# Designing a minibinder against isochorismate pyruvate lyase

The target is a protein from the Cyanobacteriota/Melainabacteria group annotated as isochorismate pyruvate lyase, or possibly one domain of it. The binding site covers its N-terminal strand and loops, the short helix that follows, and a few nearby residues.

Target sequence: MTFYRHFTATEWEPKVGYCRALRAENFIYLSGTAPIDEDGNTFAPGDAYAQACRCFEIIRDTLQAMGSGLHQTVRTRMYVTDISQWQAFGKAHQEFFGEHPPVTTMVEVKALIAPDMLIEVEAEAIA

Starting binder, 91 residues: GVPPTPESRREARRLEKEYIARANKIEEEALAKAKDEEQKEIIRMIFNQIRNAIREIAEKYPGADENGQRTFANMADHQIRALERFKRKLR

Every structure and binding effect here is computed, and none is measured. The binder meets the target through helices 2 and 3. Each round makes substitutions in the template, the best design so far, and is compared with it.

## Facing the target's first strand and loop

How should the variant with I46L and I50M rank against the template? Far below it in predicted binding. In helix 2, I46 rests against the target's A9, T10, E11 and P14, and I50 against F7 and A9. The variant cannot be placed reliably on the target. Both replacements are hydrophobic, so isoleucine's shape may matter, though neither substitution is tested alone.

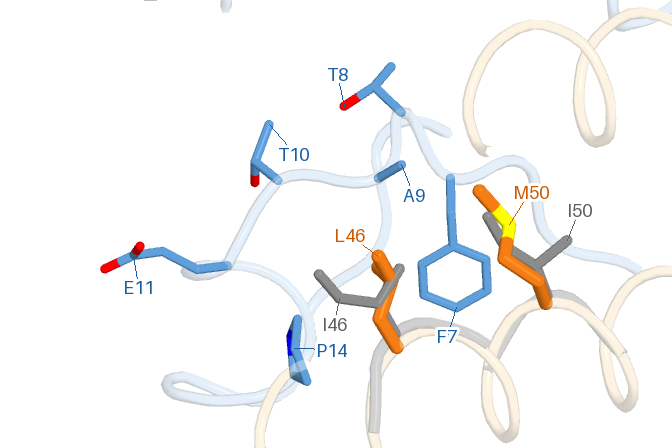
I46L and I50M near target F7, A9 and P14, with old side chains gray, new ones orange and target residues blue. Each close-up shows one of several predicted models, with close polar atoms joined by dashes; a bond that most other predictions lack is treated as absent in the text.

Would F86H strengthen the binder's grip? No, predicted binding stays roughly where it is. F86 in helix 3 only grazes the target's A9, whereas histidine hydrogen-bonds to that residue's backbone. The new bond may merely repay the cost of taking a polar group out of water.

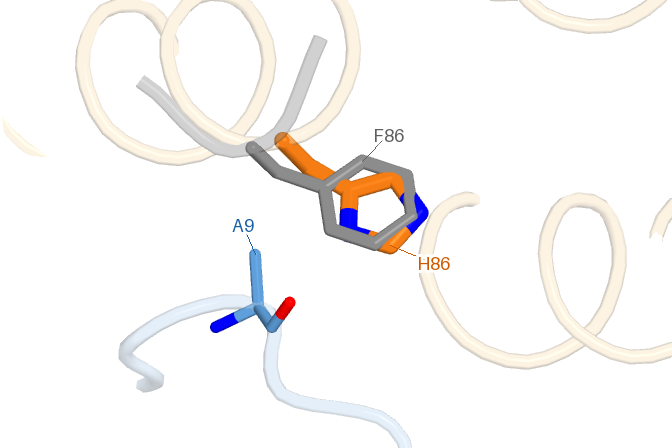
F86H beside target A9.

If the Q79A variant were built, would it beat the template? Probably not; it is predicted to fall short. Q79 in helix 3 hydrogen-bonds to the target's H6 side chain and F7 backbone. Alanine can make neither bond, and the binder's E56 also loses its contacts with target Y4 and the R5 backbone. Glutamine seems to anchor this stretch.

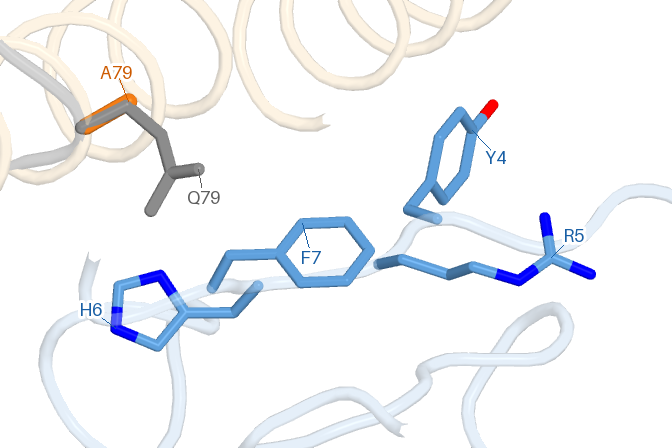
Q79A near target H6 and F7.

## Along helix 2

What does I42H do to affinity? Predicted affinity decreases. Histidine lies against the target's E11 and K15, as isoleucine does, but the binder's I46 loses contact with E11. A flat, polar ring probably fits the hydrocarbon portions of these charged side chains less well.

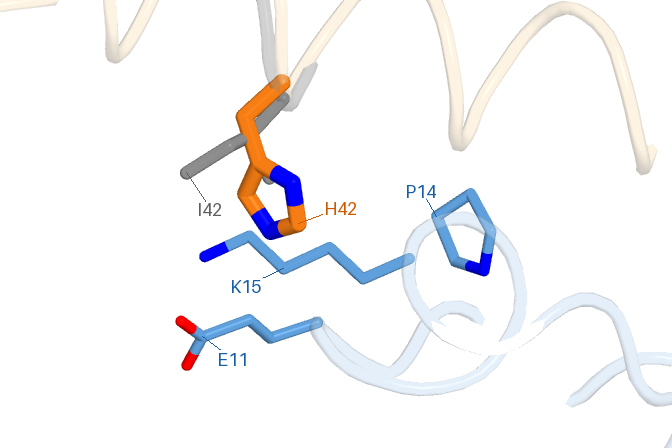
I42H near target E11 and K15.

Would I42R be a step backward? Yes, modelled binding worsens. Arginine forms a salt bridge with the target's E11 but gives up isoleucine's contact with K15. Together with I42H, this suggests that nonpolar packing is worth more here than a charge pair.

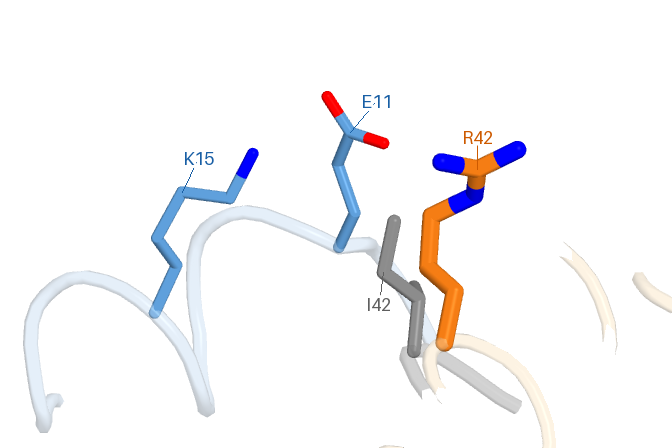
I42R near target E11 and K15.

Weaker or stronger: the binder with Y61Q? Neither, by prediction. Y61 only brushes the target's R23, and glutamine makes no lasting contact. Although the binder's E56 loses its contacts with target Y4 and the R5 backbone, the ring appears dispensable. The starting design remains the template.

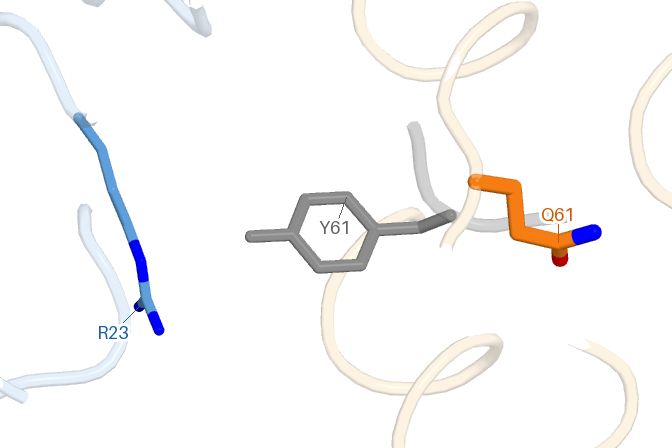
Y61Q near target R23.

Where should the variant with M45R and Q49E rank? Below the template in predicted binding. Arginine keeps methionine's contact with the target's P14. Glutamate still lies against target F7, E13 and P14, but loses glutamine's hydrogen bond to the E13 backbone and puts a negative charge near E13's own. Repulsion is plausible, though either substitution could contribute.

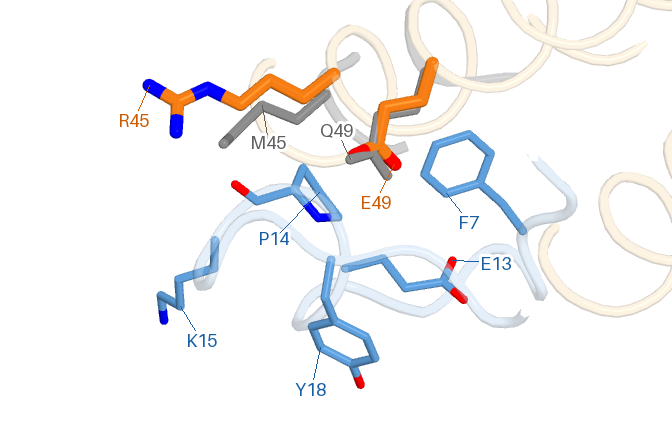
M45R and Q49E near target F7, E13 and P14.

## Helix 3 and its neighbors on helix 2

Would Q69R tighten the grip on the target? Yes, it is predicted to strengthen binding. Neither glutamine nor arginine makes steady target contact from this helix 3 position, and the binder's Q79 loses its packing against target H6 while keeping its hydrogen bonds. The contacts do not explain the gain. Q69R is carried forward in the new template.

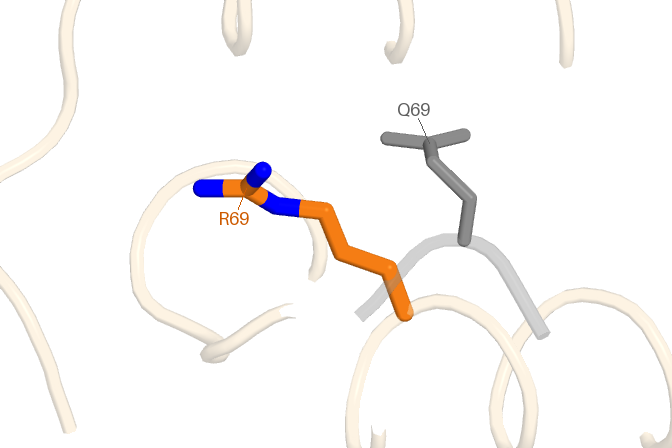
Q69R, with no target residue close enough to be drawn.

Would a binder built with A53S and Q79E outdo the template? Probably not; its expected binding is weaker. In helix 2, serine keeps alanine's contact with target F7 and hydrogen-bonds to the R5 backbone, while the binder's E56 loses its bond to that backbone. Glutamate at 79 retains bonds to target H6 and F7. Added polarity beside a ring or a partly buried charge could be costly, but the two cannot be separated.

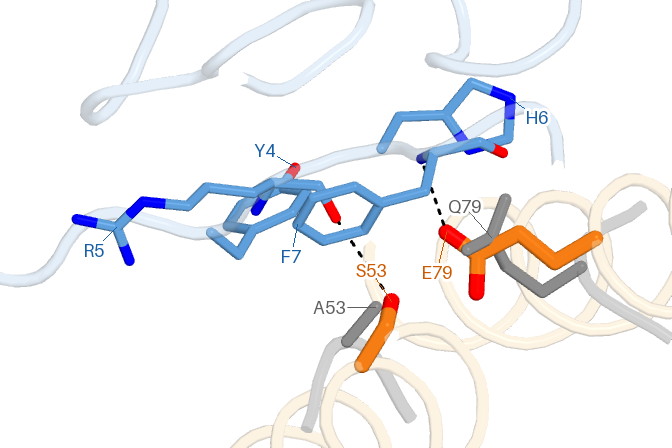
A53S and Q79E near target R5, H6 and F7.

How does M45R alone affect affinity? Computed affinity decreases. Arginine still touches the target's P14, but proline's nonpolar ring probably suits methionine better than a charged partner. This substitution could therefore account for some of the earlier loss with Q49E.

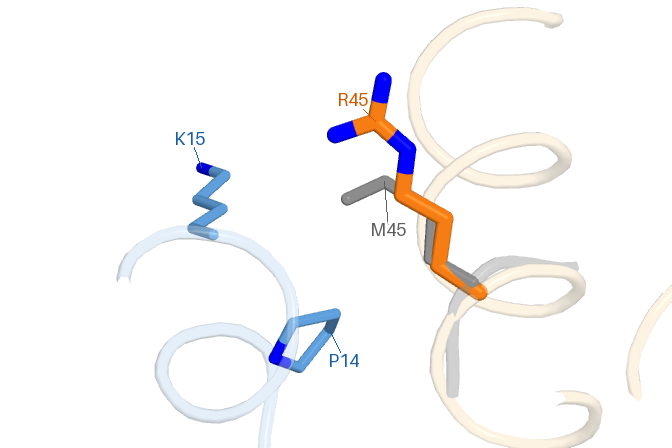
M45R near target P14 and K15.

Would M45Q with K89E set the binder back? Yes, predicted binding worsens. Glutamine stays against the target's P14, again replacing methionine with something more polar. In helix 3, K89 hydrogen-bonds to the target's E38 backbone, and glutamate loses that link while bringing a like charge to the area. Either change could be responsible.

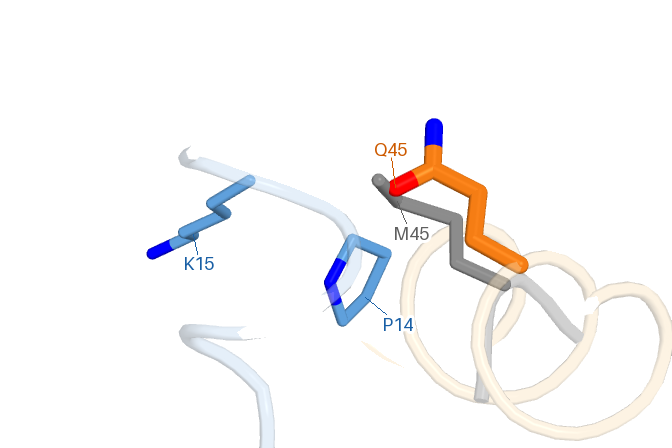
M45Q near target P14 and K15.

Is the binder with L83N weaker or stronger? Much weaker, by prediction. Leucine and asparagine both only graze the target's A9, so the contacts do not account for the drop. Leucine may support the binder's own helical packing, a job for which polar asparagine, a poor helix former, is ill suited.

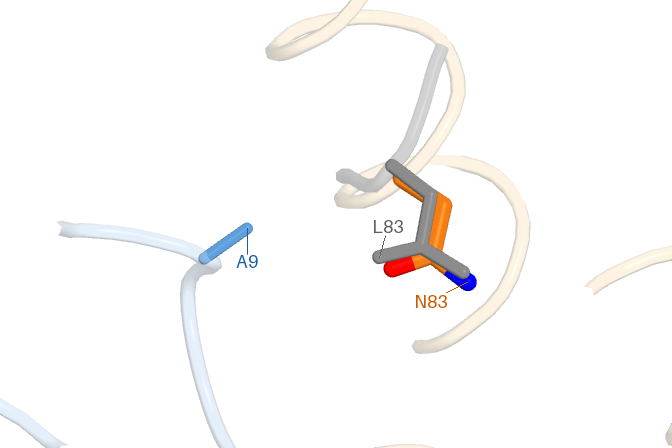
L83N near target A9.

How should the variant with Q79I and A82W rank? Far below the template in modelled binding. Isoleucine cannot make glutamine's hydrogen bonds to target H6 and F7. Tryptophan touches the target's T8, as alanine does, but its bulk may pry the surfaces apart, since the binder's I50 and E56 lose their packing on target A9 and Y4, respectively. Each substitution's share is unknown.

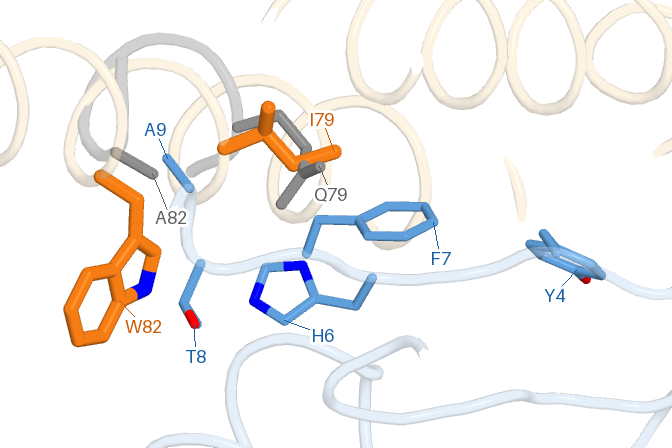
Q79I and A82W near target H6, F7 and T8.

Would K89R strengthen binding? No, the prediction hardly moves. Arginine preserves lysine's hydrogen bond to the target's E38 backbone, so either long, positive donor seems to serve. The template keeps lysine.

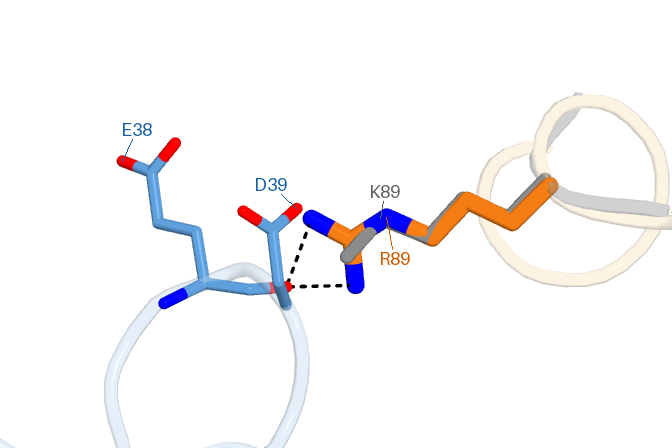
K89R near target E38 and D39.

## Toward the target's N terminus

If built, would the variant with Q49G and K60H beat the template? Probably not; it is predicted to fall far short. Glycine gives up Q49's packing on target F7, E13 and P14 and its bond to the E13 backbone, and may also loosen helix 2. Histidine keeps most of K60's contacts with target T2 and Y4, losing the bond to the T2 backbone. Q49G looks the likelier cause, but is not tested alone.

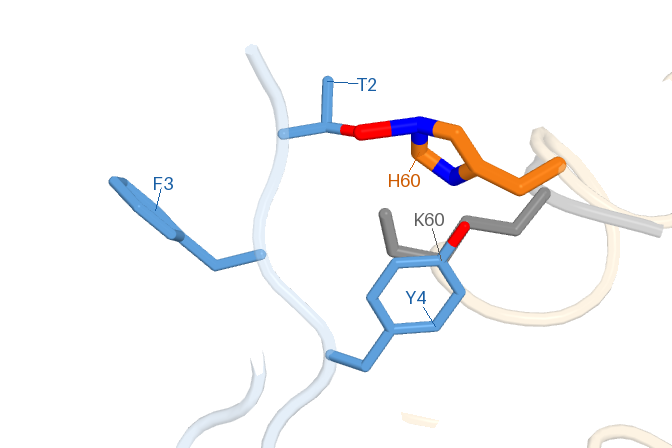
K60H near target T2, F3 and Y4.

What do A21G and K60Q together do to affinity? Predicted affinity increases. Position 21 in helix 1 has no steady target contact before or after. Glutamine at 60 keeps a hydrogen bond to target T2, trades the T2 backbone bond for one to the F3 backbone, and leaves Y4. A neutral amide may suit this exposed backbone, though the gain belongs to the pair. Both substitutions enter the template.

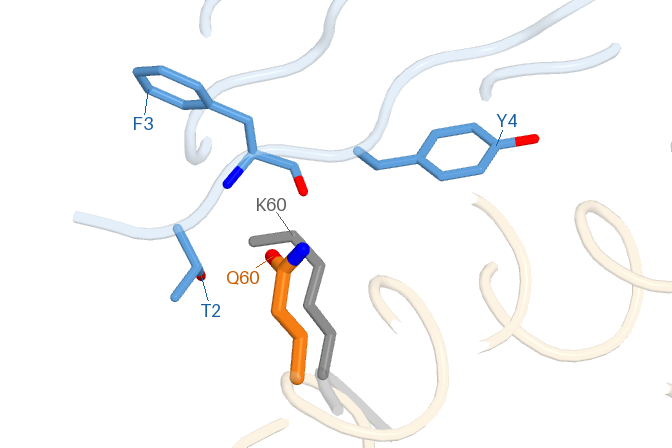
K60Q near target T2, F3 and Y4.

Would E59R with A82L be a step backward? Yes, and a large one in predicted binding. E59 in helix 2 only brushes the target's T2, and arginine makes no lasting contact. Leucine at 82 trades alanine's packing on target T8 for glancing contact with F7, T8 and A9. As with tryptophan, space may be tight, although the charge reversal could also matter.

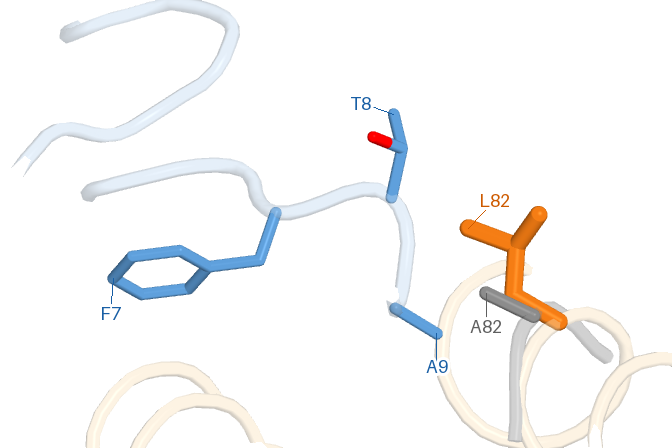
A82L near target F7, T8 and A9.

## What this target wants from a binder

The best design overall carries A21G, K60Q and Q69R. Its predicted binding is far better than the starting design's, and its interface is modelled with confidence.

Final sequence: GVPPTPESRREARRLEKEYIGRANKIEEEALAKAKDEEQKEIIRMIFNQIRNAIREIAEQYPGADENGRRTFANMADHQIRALERFKRKLR

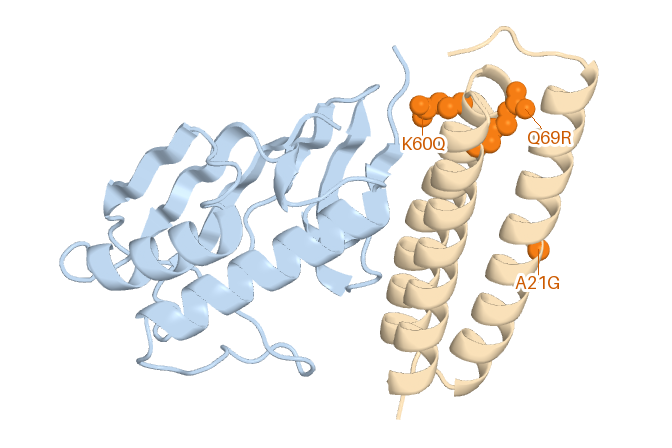
The final complex, with the target pale blue, the binder pale orange and side chains that differ from the start as orange spheres.

The predictions favor a nonpolar face on helix 2, with the binder's I42, M45, I46 and I50 covering the target from F7 to K15. Polar replacements at 42 and 45 fare worse, and even a conservative swap of 46 and 50 together is very costly.

Around that face, they favor neutral amides that reach the target's backbone: binder Q49 at target E13, Q79 at H6 and F7, and Q60 at T2 and F3, the last introduced alongside A21G. The binder's E56 pairs with target R5 but is never varied. Binder position 89 accepts lysine or arginine at target E38, while 61 and 86 tolerate the polar replacements tried. Arginine is favored at 69 despite making no steady contact.

The predictions also favor keeping leucine at binder position 83. On the weaker evidence of paired substitutions, they argue for small alanines at 53 and 82, and against glycine at 49 or acidic side chains facing the target's E13 and E38.